# Building a minibinder around an exposed tryptophan

The most distinctive feature of this site is a tryptophan, held out on a loop of a bacterial oxidized purine nucleoside triphosphate hydrolase. Every structure and every outcome below was computed, not measured, so whether any of these designs really binds is unknown.

Target sequence: MSRAARDTCLCFTLDAAGGRVLLIKKKRGMGAGKWNGPGGKLEPGESAAAAAGRETREETGVTPVAPRYAGLLEFRFAEGSACWDNLCRVYRADAHEGSLGPENDECAPGWVSVAEIPYDAMWEDDRSWLPLLLDGRPFHRVYRFGAGDALLGELIRDPVTHDGLPAAD

Starting minibinder: DLERAPATPAVREAVREAYRELLAEHPGNEVLAALGENLDVDDPQDIRIFLQRIRSFARAGVLPADDVRRLLEELRRRIARAQ

Predicted structure:
């Protein structure tokens, strides 16, 4: 039996004219204090693409237009961790609607220059796969984390070219 | 097996109550509190992961193993009575 994992999403919205990507600085929950892409848990029955759009709008006020599947991340946490194992579908959007909303209790959203992405203030794995997303290259990576958010291992897998998420898996 | 129980209203309420009771018995256990911060009892996948994590807390010493066993037995009894 496989280890149970949440279905989650991340969405990276690019502002092509400005060479910027939409990020959030998390205030609460898993990864509090770090920068990340907008995202979160899929609701029951929700597609990963729909969740990517919903989470981005809720966290940032921006609606990604036609987000496209970019890759798959699997996150596995050591026994005794309060962090949730999750299977994360990652999306990229090259257009958006709406304007950046204010800082809120969950996060502080912002447009960040692609050349100045703050990798040192993100989860350690992001520097390994986010550049692939920015280059339009598909990916599938598995990461193990230990105590104190320590990255213990990475497995590189053949990329899945579609989100593959079944309705009732 | 609890992880395979359907996410009926009885199962959802039993999990919610069990978490509340466990948290009340361990005030100041920040790891336990962090686990339940975003628990969605209406999502059967969340219930499965939550139960696996609670068992891992016993194995890792985050919670006393006897407390976890009693909680899981109580959940089983509540689910059986709801049938």
């Amino acid at each position: 039996m496989s280890r149970a994992a949440r279905d989650t999403c991340l969405c990276f919205t690019l502002d092509a004219a400005g060479g910027r990507v939409l990020l959030i600085k998390k205030k609460r929950g898993m990864g509090a204090g770090k920068w990340n892409g907008p995202g979160g848990k899929l609701e029951p029955g929700e597609s990963a693409a729909a969740a990517a759009g919903r989470e981005t709008r809720e966290e940032t006020g921006v609606t990604p237009v036609a987000p496209r599947y970019a890759g798959l991340l699997e996150f596995r946490f050591a026994e005794g961790s309060a962090c949730w194992d999750n299977l994360c579908r990652v999306y990229r959007a090259d257009a958006h609607e709406g304007s950046l909303g204010p800082e809120n209790d969950e996060c502080a959203p912002g447009w960040v220059s692609v050349a100045e992405i703050p990798y040192d203030a993100m989860w350690e794995d992001d520097r390994s796969w986010l550049p692939l997303l920015l280059d339009g290259r598909p990916f599938h990576r598995v990461y193990r984390f230990g105590a104190g958010d320590a990255l213990l291992g990475e497995l590189i897998r053949d990329p899945v070219t579609h989100d593959g998420l079944p309705a009732a898996d | 097996d609890l992880e395979r129980a359907p996410a009926t209203p009885a199962v959802r309420e039993a999990v919610r109550e069990a978490y509340r009771e466990l948290l009340a018995e361990h005030p100041g256990n920040e790891v336990l509190a962090a686990l339940g911060e975003n628990l969605d009892v209406d999502d059967p996948q969340d219930i499965r992961i939550f139960l696996q994590r609670i068992r891992s807390f016993a194995r890792a010493g985050v919670l006393p193993a006897d407390d976890v066993r009693r909680l899981l037995e109580e959940l089983r009894r509540r689910i059986a009575r709801a049938q």

The tryptophan is the target's W84. Around it lie the loop residues R3, A4, M30 and E79 to C83, and two basic strand residues, R6 and K41. In the starting model, the binder's L35, L39, D46 and I49 packed on W84. D40, D43 and D46 formed salt bridges with K41, and D46 also paired with R6. Further along helix 3, R53, S56, F57 and R59 met the loop from A78 to S81.

This design was the first reference. Each candidate carried several edits to the current reference, and replaced it only if it ranked higher.

## 1. R20E, P44D and R55E

This candidate was predicted to diminish binding plainly, so the reference stayed. R20 (helix 1), P44 (loop) and R55 (helix 3) had no steady contact with the target, and neither did their acidic replacements. The one recorded loss was elsewhere: the side chain of R53 no longer hydrogen-bonded to the backbone of S81. That may have contributed, but the contacts do not show which edit was responsible.

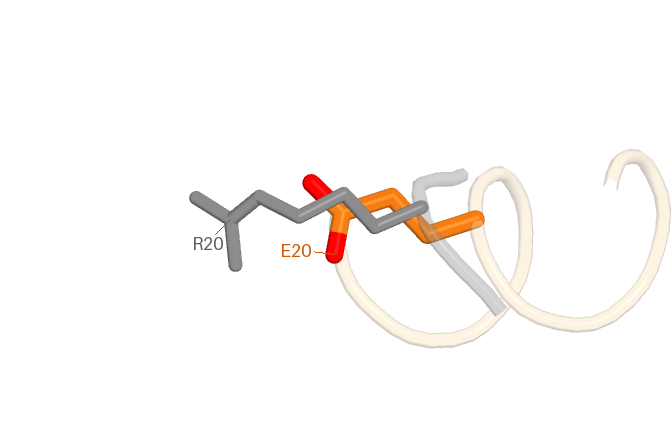
Close-up of R20E, old side chain gray and new one orange; target residues would be blue, but none is close enough to be drawn. Only one of the repeated predictions is pictured each time, with dashes for its possible hydrogen bonds; the text counts only contacts that most of the models share.

## 2. R4H, E37Q and D46Q

Predicted affinity fell sharply, and the reference was kept. R4 had no steady contact, and E37 on helix 2 only grazed R28 and G29. D46, in the loop before helix 3, bridged R6 and K41 and packed on W84. The model of the variant was too uncertain to read new contacts. Glutamine has no charge, so losing the pairing with two basic residues probably hurt.

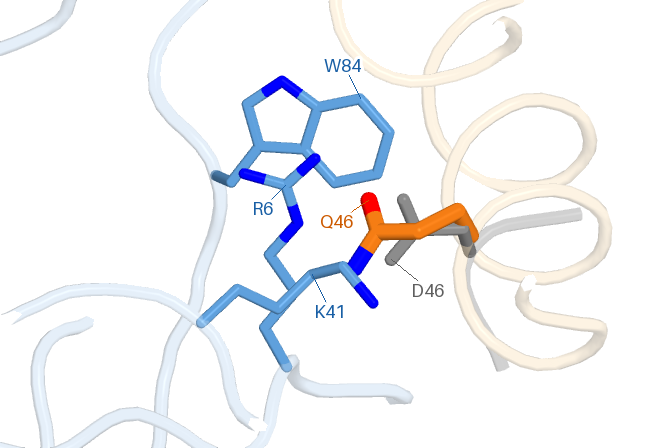
Close-up of D46Q, laid onto the earlier design's pose, with target residues R6, K41 and W84.

## 3. V41I, P44D and Q45V

This candidate was predicted to boost binding greatly and became the new reference, carrying all three edits forward. All lie in the loop between helices 2 and 3. V41 and P44 had no steady contact before or after. Q45 lost its packing on A5 and its side-chain hydrogen bond to that residue's backbone. Meanwhile N38's side chain gained a hydrogen bond to the backbone of A82, though V31 and L35 lost some packing. These changes do not account for so large a gain.

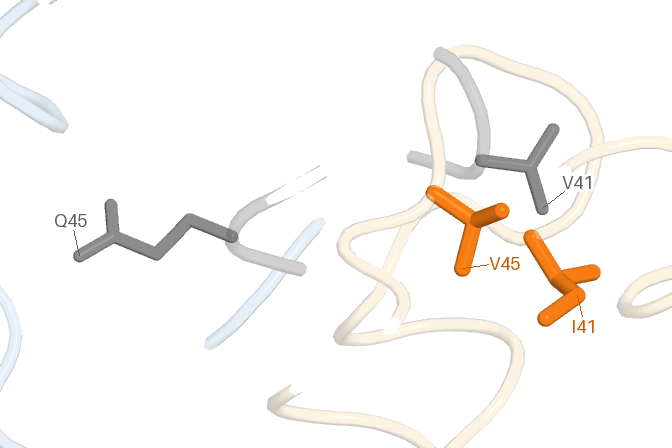
Close-up of Q45V and V41I, with the old binder laid onto the new pose; no target residue is close enough to be drawn.

## 4. N38T, L39A and A60L

A large drop in predicted affinity followed, and the reference did not change. On helix 2, T38 kept the hydrogen bond to the backbone of A82 and still packed on W84. L39 had packed on W84 too, but A39 only brushed R6. On helix 3, L60 still touched E79, as A60 had, while S56 lost its hydrogen bond to the backbone of G80. Alanine's small side chain probably left W84 less well covered.

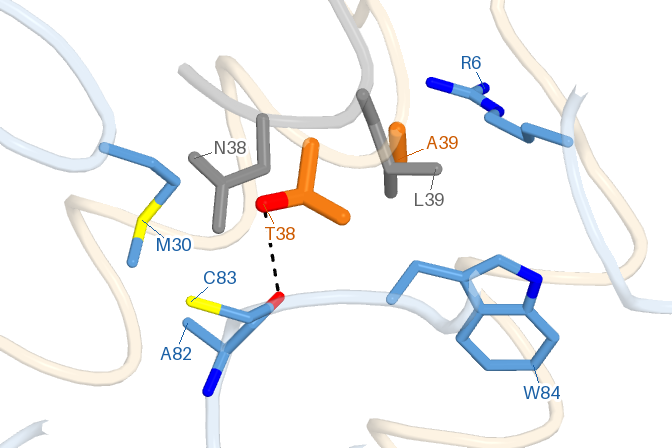
Close-up of N38T and L39A, with the old binder laid onto the new pose and target residues R6, M30, A82, C83 and W84.

## 5. N38A, L39F and I49F

Binding was predicted to diminish greatly, leaving the reference in place. N38 had packed on M30 and W84 and hydrogen-bonded to the backbone of A82; L39 and I49 had also packed on W84, with I49 reaching R6. No dependable pose emerged for the variant. Alanine can supply neither the bulk nor the side-chain hydrogen bond of N38, which may explain part of the fall.

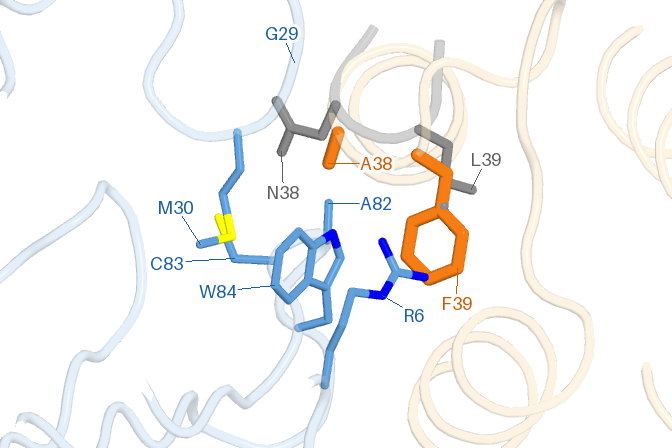
Close-up of N38A and L39F with target residues R6, G29, M30, A82, C83 and W84.

## 6. V31L, Q52R and R53Y

Predicted affinity fell far below that of the reference, which was retained. V31 on helix 2 made only slight contact with G80 and A82, and Q52 on helix 3 was similarly light on R3, A4 and W84. R53 did more, its side chain hydrogen-bonding to the backbone of A78, S81 and C83. The new pose could not be trusted. Tyrosine has fewer hydrogen-bonding groups than arginine, so it was probably a poor substitute there.

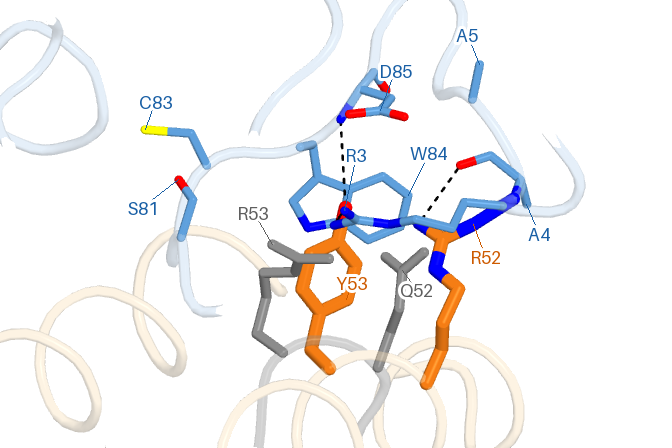
Close-up of R53Y and Q52R with target residues R3, A4, A5, S81, C83, W84 and D85.

## 7. L35A, D43H and I49V

The prediction was again much weaker binding, and the reference stood. L35 on helix 2 had packed on A82, and I49 on R6 and W84; D43 in the loop had no steady contact in this reference. The variant's placement was unclear. Both L35A and I49V trim oily side chains, so lost packing is a likely contributor.

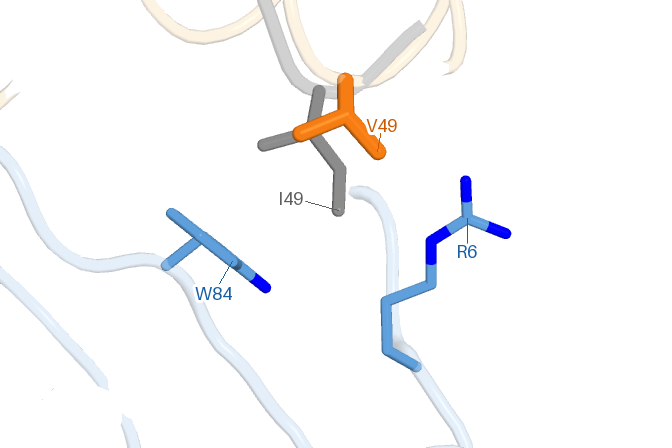
Close-up of I49V, laid onto the earlier design's pose, with target residues R6 and W84.

## 8. D46N, Q52D and V62G

This candidate was predicted to diminish binding by a wide margin, so nothing was carried forward. D46 had formed a salt bridge with R6, Q52 had lightly touched R3, A4 and W84, and V62, in the loop after helix 3, had packed on G80. The model gave no reliable replacement contacts. Asparagine is close to aspartate in size but uncharged, which suggests that the charge at 46 matters.

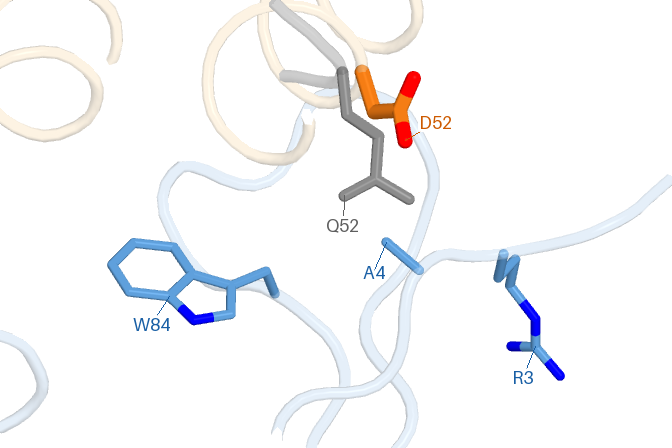
Close-up of Q52D, laid onto the earlier design's pose, with target residues R3, A4 and W84.

## 9. E37M, N38M and A60S

Predicted affinity dropped steeply, and the reference remained. E37 had made only light contact with G29, N38 had combined packing on M30 and W84 with its hydrogen bond to the backbone of A82, and A60 had packed on E79. The variant's pose was unresolved. Methionine has bulk, but its side chain is a poor replacement for asparagine's hydrogen bonding, a possible part of the cost.

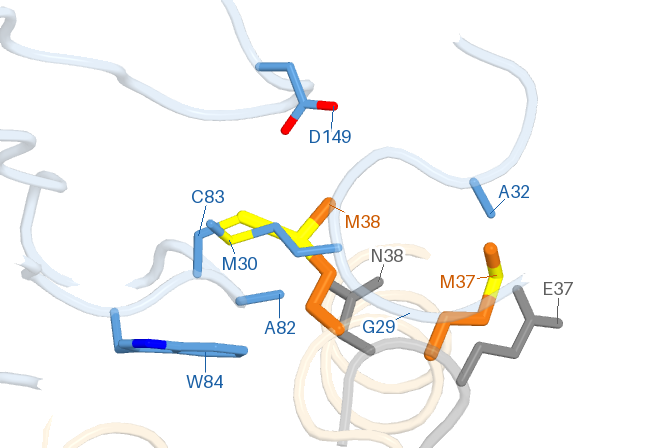
Close-up of N38M and E37M with target residues G29, M30, A32, A82, C83, W84 and D149.

## 10. A34R, N38Y and L39E

Predicted affinity was essentially unchanged, so the reference was not replaced. R34, like A34, barely met A82. Y38 gave up the side-chain hydrogen bond to A82 but packed on G29, M30, A82 and C83, and its backbone hydrogen-bonded to W84. E39 lost leucine's packing on W84 and gained a salt bridge with R6. The aromatic contacts and the new charge pair may have offset what was lost.

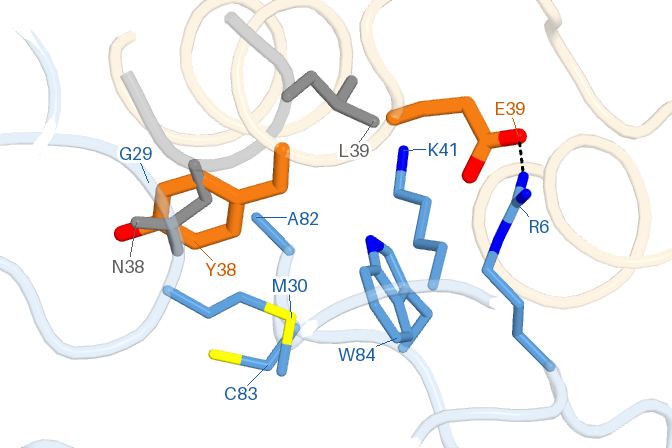
Close-up of N38Y and L39E with target residues R6, G29, M30, K41, A82, C83 and W84.

## 11. Y19F, N38Q and I49L

This combination was predicted to bind far less well, and the reference was kept. Y19 on helix 1 had no steady contact, whereas N38 and I49 both packed on W84. No firm pose was available for comparison. Glutamine keeps asparagine's amide but is longer, and leucine matches isoleucine's size with a different shape, so fit may matter at one or both positions.

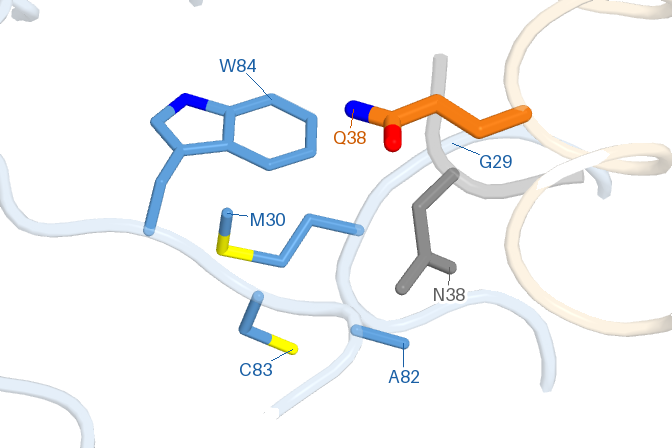
Close-up of N38Q, laid onto the earlier design's pose, with target residues G29, M30, A82, C83 and W84.

## 12. D40S, R59H and A60I

Predicted binding weakened greatly, and the reference was unchanged. The binder shifted on the target. D40 had no steady contact before, nor did S40 after. H59 lost R59's salt bridge with E79, I60 lost A60's packing on the same residue, and S56 and V62 let go of G80. Histidine carries a positive charge less reliably than arginine, so a weaker hold on E79 may have contributed.

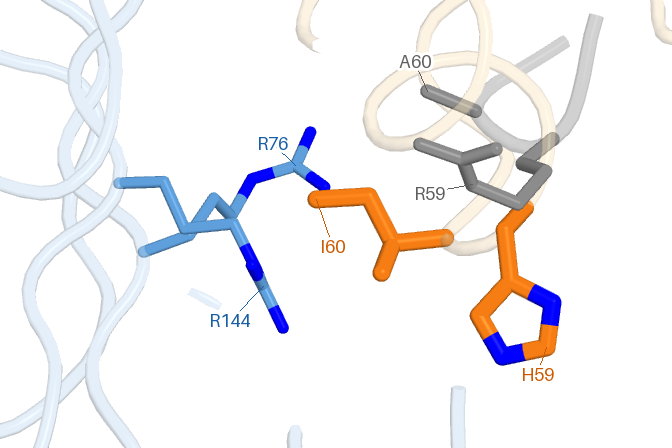
Close-up of A60I and R59H, with the old binder laid onto the new pose and target residues R76 and R144.

## 13. I49L, R53Y and A60R

Another large fall in predicted affinity left the reference standing. I49 had packed on R6 and W84, R53 had hydrogen-bonded to the backbone of A78, S81 and C83, and A60 had sat against E79. The replacements had no trustworthy pose. Arginine is much larger than alanine, so crowding at 60 is possible, but the three effects cannot be separated.

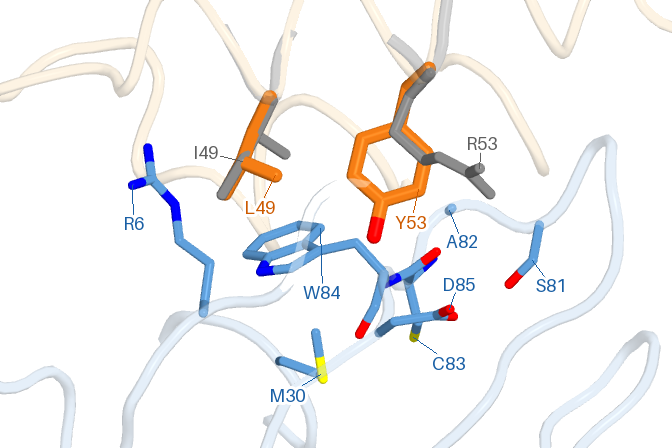
Close-up of R53Y and I49L, laid onto the earlier design's pose, with target residues R6, M30, S81, A82, C83, W84 and D85.

## 14. A34S, D40E and F57Y

The model predicted no real change in binding, so these edits were not carried forward. S34 touched A82 as lightly as A34 had. E40 gained a salt bridge with R28, but also sat near the like-charged E106. Y57 kept F57's packing on G80 and S81, lost that on A82, and added a side-chain hydrogen bond to the backbone of S81. Tyrosine retains the aromatic ring, which probably explains why the packing largely survived.

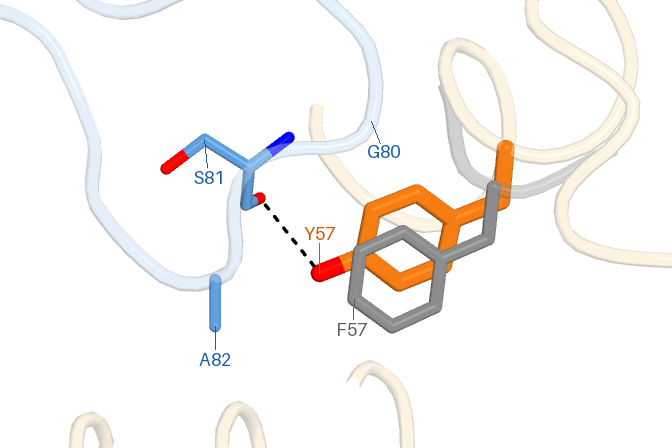
Close-up of F57Y with target residues G80, S81 and A82.

## 15. R48Y, Q52E and F57P

Here predicted affinity fell heavily, and the reference held. R48, at the start of helix 3, had only grazed R6; Q52 had lightly touched R3, A4 and W84; F57 had packed on G80, S81 and A82. The variant's pose was not dependable. Proline lacks the aromatic ring that phenylalanine and tyrosine share, so lost packing at 57 is a plausible factor.

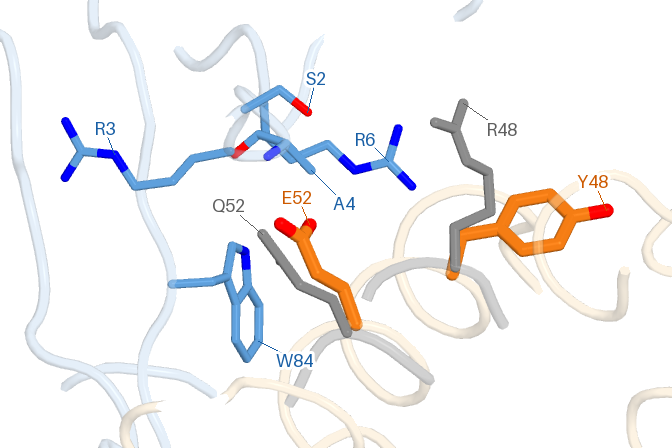
Close-up of Q52E and R48Y, laid onto the earlier design's pose, with target residues S2, R3, A4, R6 and W84.

## 16. G28D, R48L and R55E

This candidate was predicted to boost binding clearly and became the reference, with all three edits retained. D28, in a loop, and E55, on helix 3, made no steady contact, like the residues they replaced. L48 packed on A4, where R48 had only skimmed R6, and D46 regained its salt bridge with K41. An oily side chain suits contact with alanine, which may account for some of the gain.

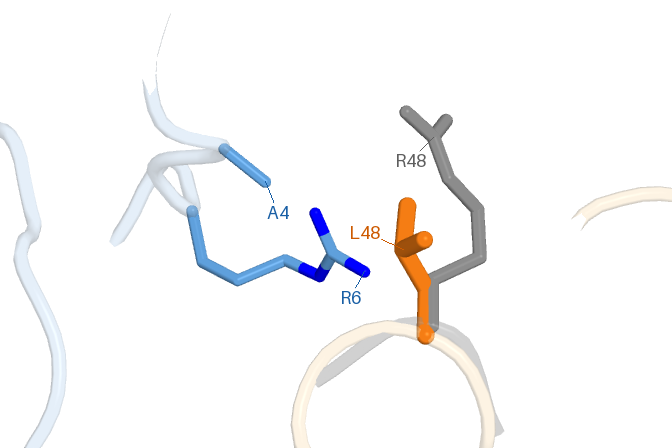
Close-up of R48L with target residues A4 and R6.

## The best design and its lessons

The last candidate was the best overall, with predicted binding far stronger than the start's. It carried V41I, P44D, Q45V, G28D, R48L and R55E.

Final design: DLERAPATPAVREAVREAYRELLAEHPDNEVLAALGENLDIDDDVDILIFLQRIESFARAGVLPADDVRRLLEELRRRIARAQ

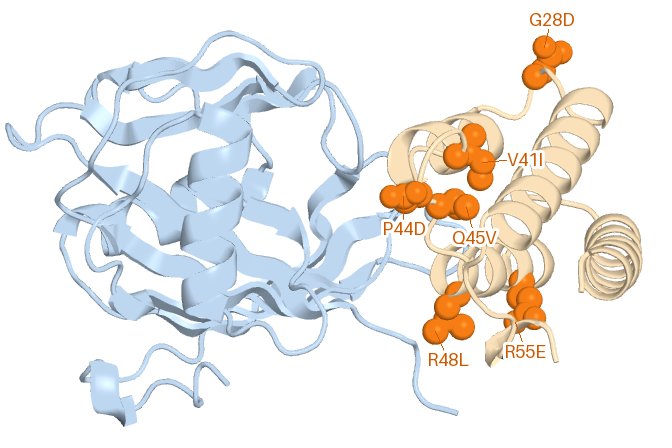
The whole final complex, target pale blue and binder pale orange, with side chains that differ from the start shown as orange spheres.

The predictions favor a binder that covers W84 with oily side chains, answers R6 and K41 with acid, and follows the loop from A78 to C83 with helix 3. Because edits always came in groups, these remain leanings, not proofs.

At 49, isoleucine is the safest choice: phenylalanine, valine and leucine all appeared in much weaker candidates. L35 and L39 also supply packing, though glutamate at 39 was tolerated alongside N38Y. At 38, asparagine or tyrosine fared better than alanine, threonine, methionine or glutamine.

Position 46 favors aspartate, since both uncharged substitutes accompanied large losses. Arginine is favored at 53, for its hydrogen bonds to the loop backbone, and at 59, for its salt bridge with E79. Position 57 wants an aromatic ring, 60 a small alanine, and 52 the original glutamine. At 48, leucine's contact with A4 looks useful.

Residues away from the interface deserve caution too. P44D and R55E each appeared in both a weaker and a stronger candidate, so their value seems to depend on their companions, and the contacts do not reveal why.